Target, an anti-sigma factor antagonist from Bacillota: MNVTERTVGDIAIVAIEGRLDANTSGVLEGTFVQLVEQGRTKFIFNLSKLDYVSSAGLRILLVAAKKMKALKGSLALIEMTDNVREVFDMSGFSAIFSIYATEAEATQALSE

Starting design, a 68-residue minibinder: QSFPGVRFVFLFEAEGEEAYISENGRILELRDEDGNVVIAFDDLQSPPSIRRRVLRRFRRLLRKWLDQ

The predicted pose of the binder on its target:
């Protein structure tokens, strides 16, 4: 699993590649925590290269959403593959995340 | 315990209930403080009315957890 990051304005864009599960979630969590410690409060998680998410992986995304809510920040998910979107829909998680098809849509939504 | 042989992932706890989801994402369980299943649904087997009730309760608890 790879996690890469870049910044657009005050938004941290975190791209997640490969599998998100109990064995790999620490990489995403570590990156997210580091960015939060740097004062970042607006995040886009790009899921276009995420091939698989387990229930343990879903928990990490949920924890990230909770942290952003506690900080009065924002978290958006973009470019879900069909497989990942199906897991979110079956689990009922789609309703709690801000989900967009593209980075441009998410960037506009998170800009103030 | 509702579903023997199925592995569950703990999601969160709120209002004295714990939310669990099966590893494949098909089964959602809400358990009391003693570990007893209060309400649950299986995505393939439960009627839509049961799914709606479980998800409604799940979302209410989730909102509470997010606000803590």

All structures and effects on binding described here are computed by a model, not measured.

## Design 1: position 59

The binder takes leucine in place of Arg59, a helix residue that only grazes target Gly92. The substitution is predicted to be helpful, and this becomes the working design. Leu59 rests against target Ala95 and Ile96, a nonpolar patch that probably suits leucine better than a charged side chain.

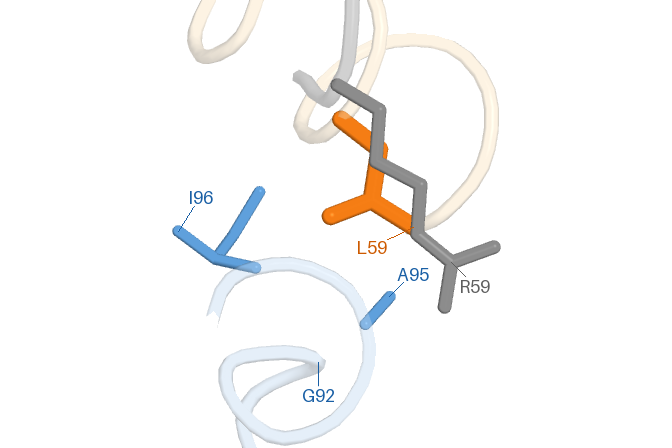
Leucine (orange) in place of binder Arg59 (gray), with target Gly92, Ala95 and Ile96 in blue. The close-ups each come from a single predicted structure, whose polar contacts are dashed; some don't hold up in repeat predictions, and the text doesn't count them.

## Design 2: positions 55 and 57

The binder helix receives arginine in place of Leu55 and isoleucine in place of Arg57. Leu55 lightly brushes target Met90, Ser91 and Gly92, while Arg57 has no consistent partner. The pair is predicted to destabilize the complex severely and is dropped. The binder can no longer be placed reliably. A charge at the edge of the interface may be responsible, but the two effects cannot be separated.

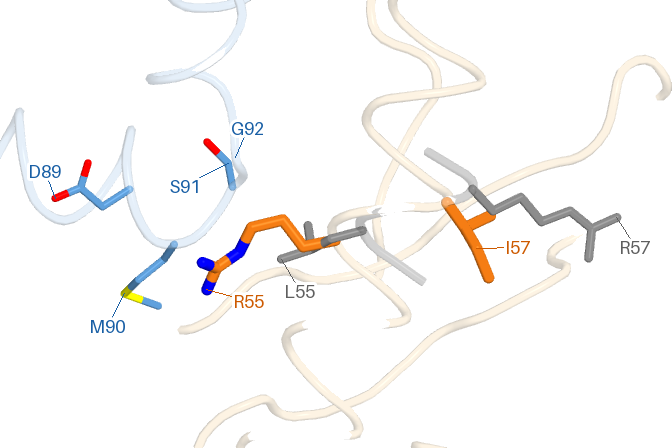
Arginine and isoleucine in place of binder Leu55 and Arg57, with target Asp89 through Gly92.

## Design 3: position 21

On the binder's second strand, leucine goes in place of Ile21, which lies against target Ser55. This is predicted to stabilize the complex and is kept. Leu21 touches the same serine, so the contacts do not explain the gain. Moving the branch point away from the backbone may ease the fit.

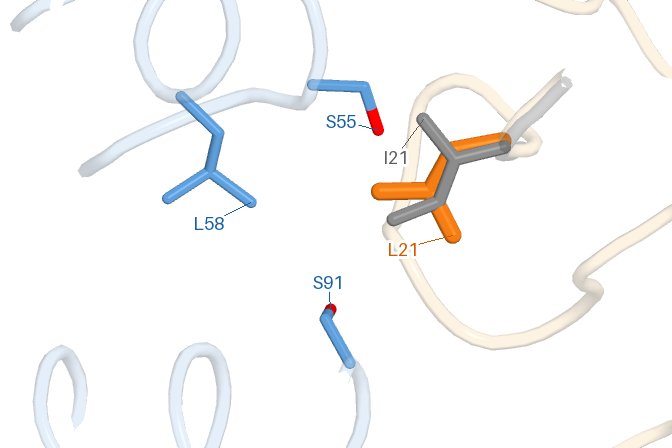
Leucine in place of binder Ile21, with target Ser55, Leu58 and Ser91.

## Design 4: positions 21 and 23

Here the binder has phenylalanine in place of Leu21 and lysine in place of Glu23. Both old residues meet target Ser55, Leu21 by packing and the loop residue Glu23 through backbone hydrogen bonds. The design is predicted to be very harmful and is set aside. No dependable bound structure emerges. The ring may be too bulky, or the charge reversal may disturb the loop.

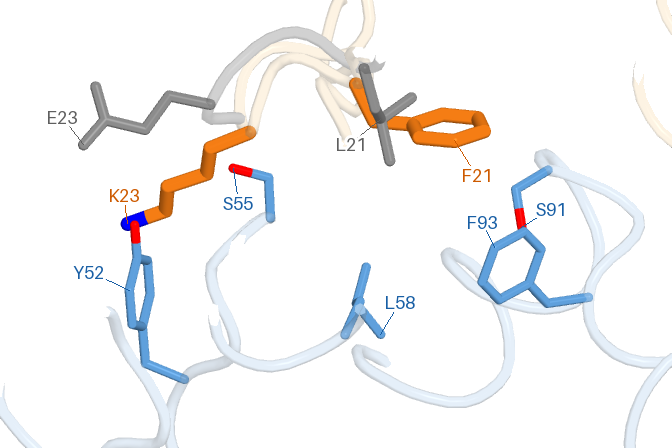
Phenylalanine and lysine in place of binder Leu21 and Glu23, with target Tyr52, Ser55, Leu58 and Phe93.

## Design 5: positions 65 and 66

Near the end of the binder helix, alanine stands in place of Trp65 and glutamine in place of Leu66. Trp65 covers target Leu62 and Lys66, and its backbone hydrogen-bonds to that lysine. Leu66 touches target Lys66 and Lys69. Together the substitutions are predicted to destabilize the complex greatly, and neither is kept. The binder's position becomes uncertain, plausibly because so much hydrophobic surface is removed.

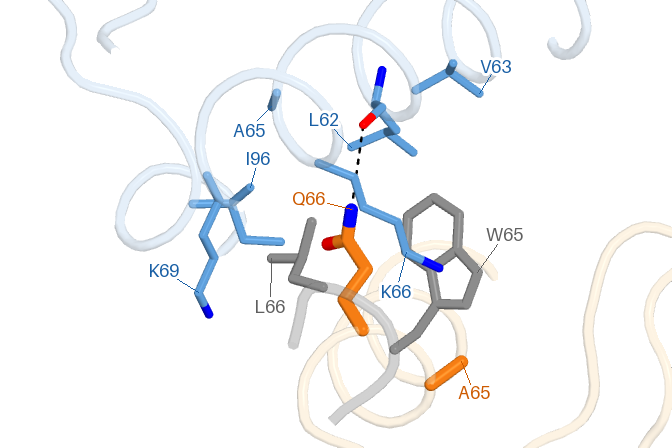
Alanine and glutamine in place of binder Trp65 and Leu66, with target Leu62, Val63, Lys66, Lys69 and Ile96.

## Design 6: positions 9 and 41

This binder carries methionine in place of Val9 on the first strand and tyrosine in place of Phe41 on the fourth. Val9 contacts target Ser55, and Phe41 just reaches target Met90. The combination is predicted to be helpful, and both join the working design.

Met9 spans target Ser55, Ala56 and Arg59, while Tyr41 hydrogen-bonds to the backbone of target Met90. Elsewhere, binder Glu23 loses a hydrogen bond to target Ser55, and binder Leu66 leaves target Lys69. The gain could come from methionine's reach, the added hydroxyl or both.

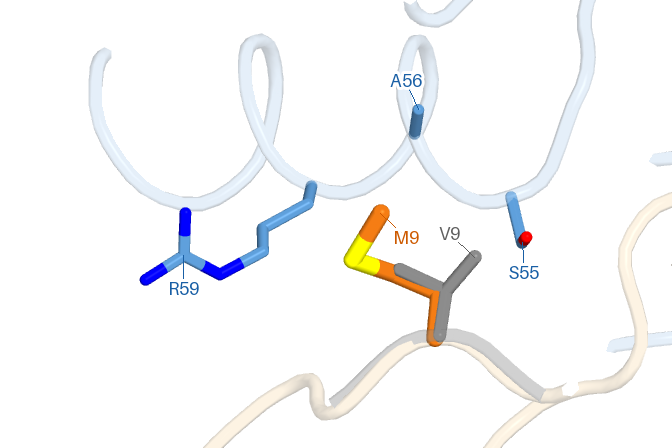
Methionine in place of binder Val9, with target Ser55, Ala56 and Arg59.

## Design 7: position 25

A binder loop takes alanine in place of Gly25, which skims target Met90 and Ser91. Alanine is predicted to stabilize the complex and is carried forward. Its own contacts with target Leu58, Val87 and Met90 are faint, but binder Arg26 now meets target Met90 and binder Trp65 reaches target Val63. Being less flexible than glycine, alanine may steady the loop and adjust how the binder sits.

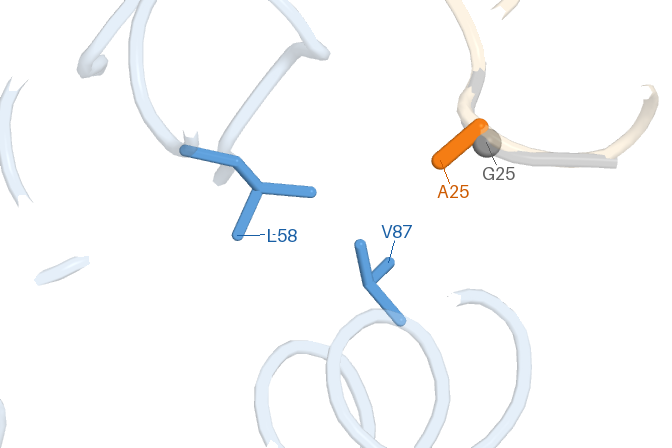
Alanine in place of binder Gly25, with target Leu58 and Val87.

## Design 8: positions 26 and 43

The substitutions are tyrosine in place of Arg26 and alanine in place of Asp43, two binder loop residues that lean on target Met90. They are predicted to be highly harmful, so the working design stands. The model finds no convincing arrangement for the complex. A ring may fit poorly at 26, or alanine may be too small to cover the methionine.

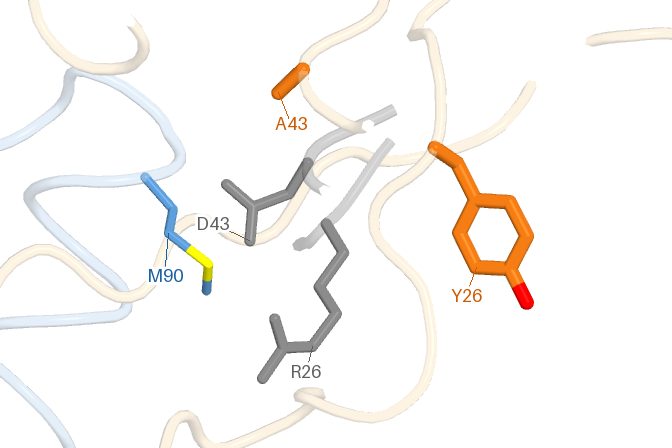
Tyrosine and alanine in place of binder Arg26 and Asp43, overlaid on the earlier pose with target Met90.

## Design 9: position 65

Aspartate goes in place of binder Trp65, which now spreads across target Leu62, Val63 and Lys66. This is predicted to destabilize the complex sharply, and tryptophan stays. No clear binding mode remains. A short, charged side chain presumably cannot replace the broad indole on this largely nonpolar surface, even with a lysine nearby.

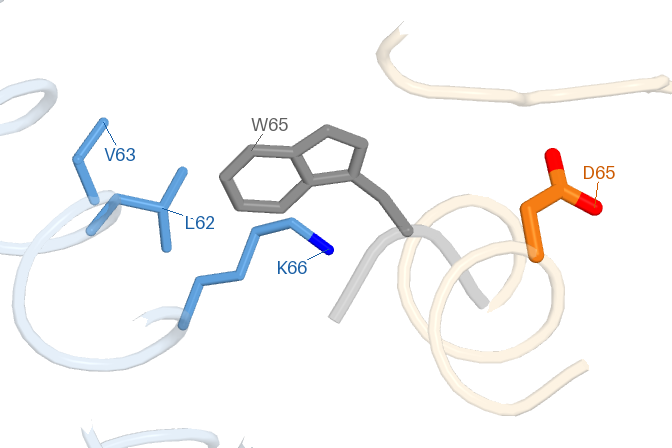
Aspartate in place of binder Trp65, overlaid on the earlier pose with target Leu62, Val63 and Lys66.

## Design 10: position 26

The binder has phenylalanine in place of Arg26, the loop residue beside target Met90. The substitution is predicted to be very harmful and is discarded. The modelled complex is too uncertain to show why. Both designs with a ring here fare badly, suggesting that the loop prefers a flexible, polar side chain.

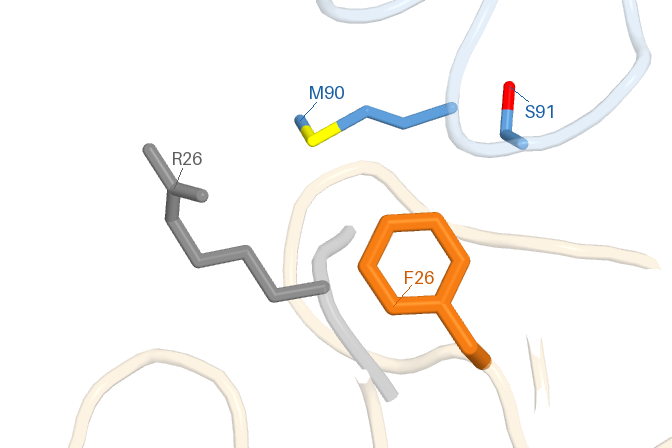
Phenylalanine in place of binder Arg26, overlaid on the earlier pose with target Met90 and Ser91.

## Design 11: position 12

On the binder's first strand, methionine appears in place of Phe12, which makes only glancing contact with target Leu62. Methionine is predicted to destabilize the complex greatly and is not adopted. The binder loses its well-defined placement, which so slight a contact does not explain. The ring may instead support the binder's own fold.

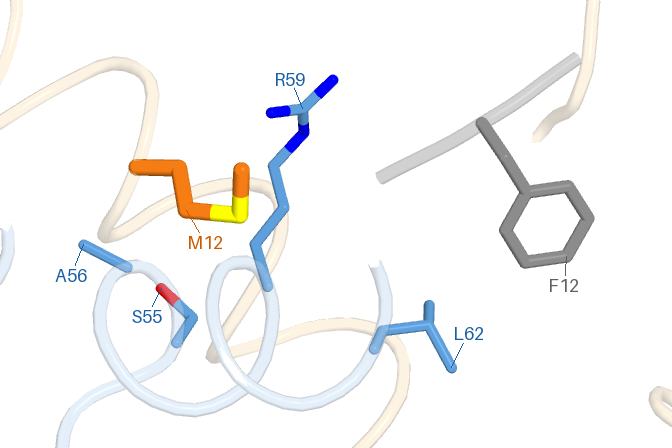
Methionine in place of binder Phe12, overlaid on the earlier pose with target Ser55, Ala56, Arg59 and Leu62.

## Design 12: aspartate at 66

The binder helix takes aspartate in place of Leu66, which at this stage sits against target Lys66 and Ile96. The change is predicted to be severely harmful, and leucine remains. There is no trustworthy bound structure, but burying a carboxylate beside isoleucine probably costs more than the lysine could repay.

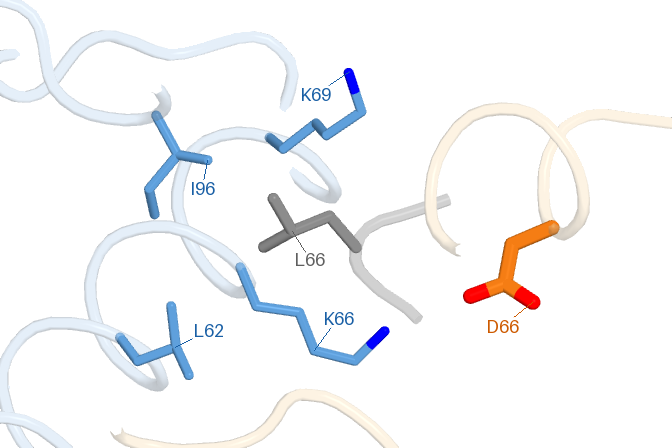
Aspartate in place of binder Leu66, overlaid on the earlier pose with target Leu62, Lys66, Lys69 and Ile96.

## Design 13: tyrosine at 66

Next comes tyrosine in place of binder Leu66, again next to target Lys66 and Ile96. It too is predicted to destabilize the complex strongly and is dropped. The docking is again unresolved. Taken with the aspartate and glutamine designs, this suggests a site suited to a nonpolar side chain of moderate size.

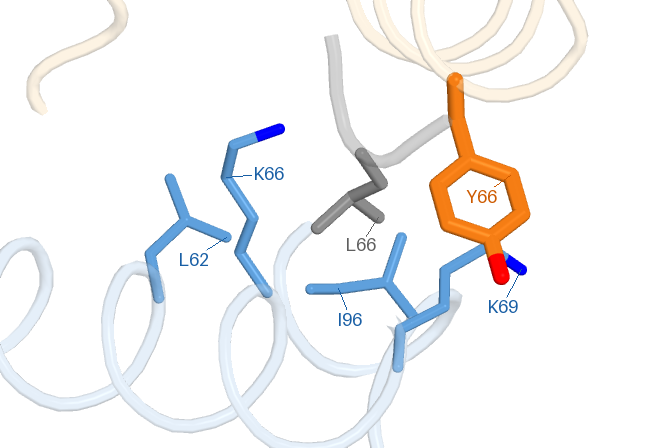
Tyrosine in place of binder Leu66, overlaid on the earlier pose with target Leu62, Lys66, Lys69 and Ile96.

## Design 14: position 41

Glycine stands in place of binder Tyr41, which hydrogen-bonds to the backbone of target Met90. This is predicted to be very harmful, leaving the working design unchanged. The model cannot settle on a complex. More than the hydrogen bond is probably involved, since glycine also removes the ring and tends to weaken strands.

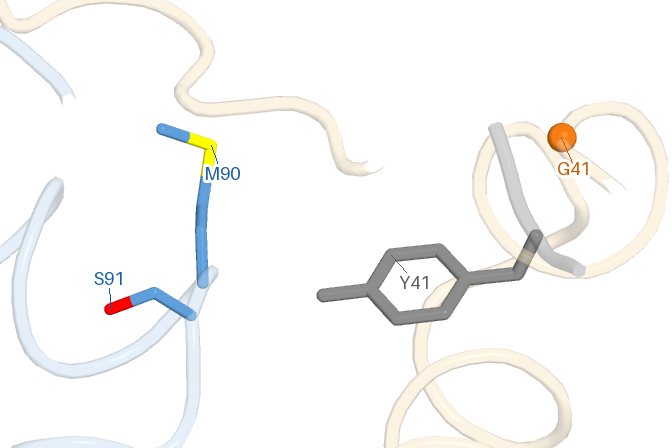
Glycine in place of binder Tyr41, overlaid on the earlier pose with target Met90 and Ser91.

## Design 15: position 43

A binder loop receives phenylalanine in place of Asp43, which touches target Met90. Predicted to stabilize the complex, this becomes the working design. Phe43 lies over target Met90 and Ser91, binder Leu44 joins it on Met90, and binder Leu59 gains target Gly92. Target Met90 loses its contact with binder Arg26 and its hydrogen bond from binder Tyr41. Better nonpolar cover for the methionine seems to outweigh those losses.

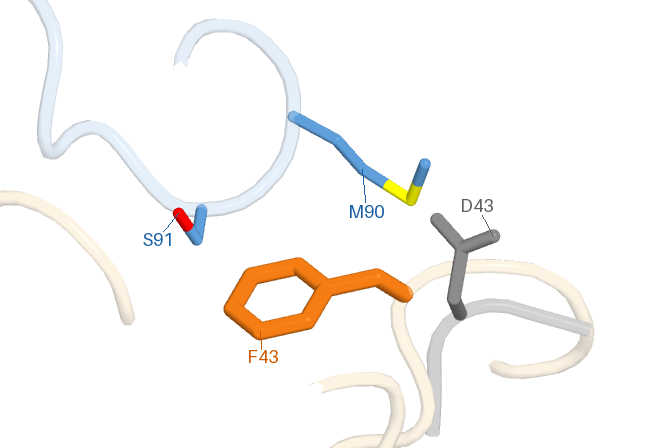
Phenylalanine in place of binder Asp43, with target Met90 and Ser91.

## Design 16: methionine at 63

The binder helix has methionine in place of Arg63, which rests on target Ile96. The substitution is predicted to be highly harmful and is not kept. No reliable interface is left to inspect. Although its partner is nonpolar, arginine may contribute through its charge or its reach toward solvent.

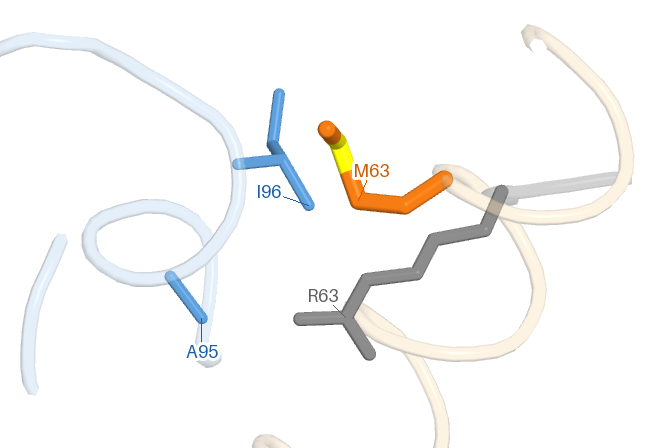
Methionine in place of binder Arg63, overlaid on the earlier pose with target Ala95 and Ile96.

## Design 17: positions 23 and 62

This binder combines lysine in place of Glu23 with proline in place of Leu62. The Glu23 backbone hydrogen-bonds to target Ser55, and binder Leu62 nestles against the target's Leu62 and Ile96. The pair is predicted to destabilize the complex severely and is rejected. The bound arrangement becomes unclear. Proline probably disrupts the helix, but Lys23 also appears in design 4 and may share the blame.

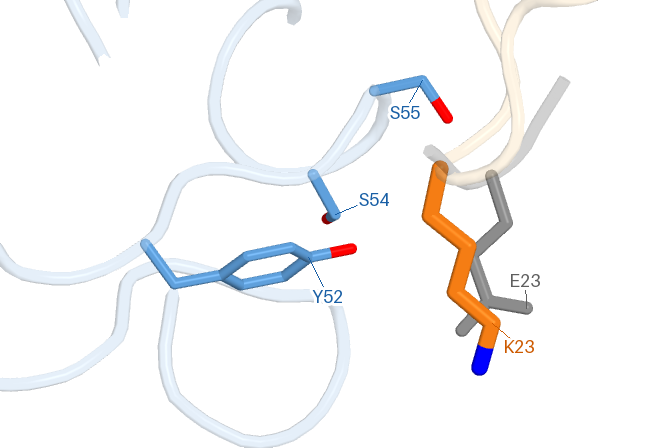
Lysine in place of binder Glu23, overlaid on the earlier pose with target Tyr52, Ser54 and Ser55.

## Design 18: isoleucine at 63

Isoleucine goes in place of binder Arg63, the helix residue on target Ile96. Like methionine, it is predicted to be very harmful, so arginine stays. The binder again has no dependable placement. With both a straight and a branched hydrophobic side chain faring badly, loss of the charged tip is a plausible common cause.

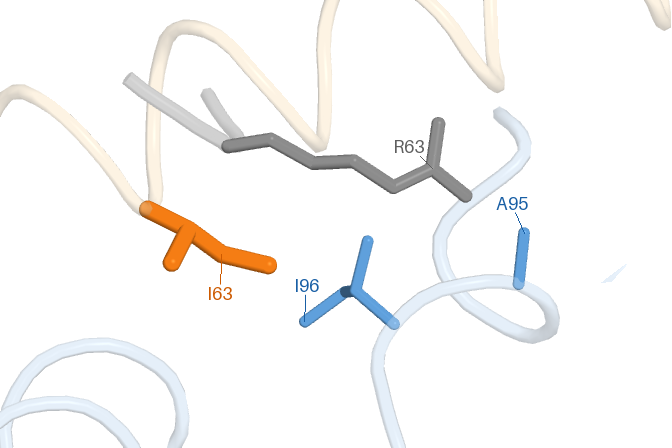
Isoleucine in place of binder Arg63, overlaid on the earlier pose with target Ala95 and Ile96.

## Design 19: position 44

The binder takes isoleucine in place of Leu44, a loop residue against target Met90. The swap is predicted to be harmless but brings no clear gain, and the working design keeps leucine. Ile44 still touches Met90, while binder Arg51 loses both its packing and its hydrogen bond with that target residue. Either isomer appears to cover the methionine adequately.

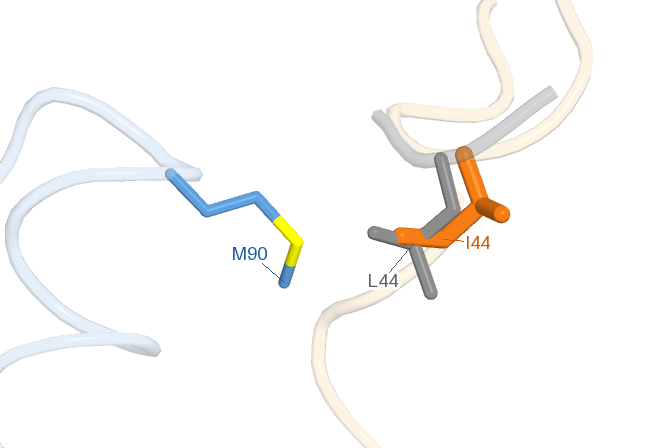
Isoleucine in place of binder Leu44, with target Met90.

## The resulting binder

Design 15 is the best overall and is predicted to form a far more stable complex than the starting design. It carries Met9, Leu21, Ala25, Tyr41, Phe43 and Leu59.

Its sequence: QSFPGVRFMFLFEAEGEEAYLSENARILELRDEDGNVVIAYDFLQSPPSIRRRVLRRFLRLLRKWLDQ

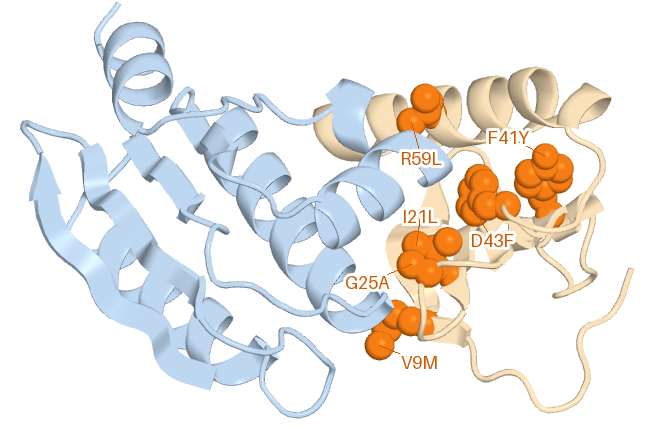
The final complex, with the target in pale blue, the binder in pale orange and the side chains that differ from the start as orange spheres.

## What the predictions favor

The predictions favor nonpolar cover across the target surface from Met90 to Ile96. On the binder, that means phenylalanine at 43 and leucine or isoleucine at 44 over target Met90, Leu21 and Phe58 on target Phe93, and leucines at 59, 62 and 66 around target Ile96. A broad tryptophan at 65 extends that cover to target Leu62, Val63 and Lys66.

Around target Ser55 and Arg59, the favored binder uses the aliphatic Met9 and Leu21, plus backbone hydrogen bonds from positions 10, 11, 22 and 23. The benefit of Met9 is never separated from that of Tyr41, and the salt bridge from binder Asp67 to target Lys69 is untested.

More hydrophobicity is not favored everywhere, as the model prefers arginine at binder positions 26 and 63 to the replacements tried. It also favors Phe12 and Ala25 despite their slight contacts. It disfavors aspartate at 65 or 66, tyrosine at 66 and glycine at 41. Arginine at 55, phenylalanine at 21, lysine at 23 and proline at 62 also look risky, although each is seen only alongside another substitution.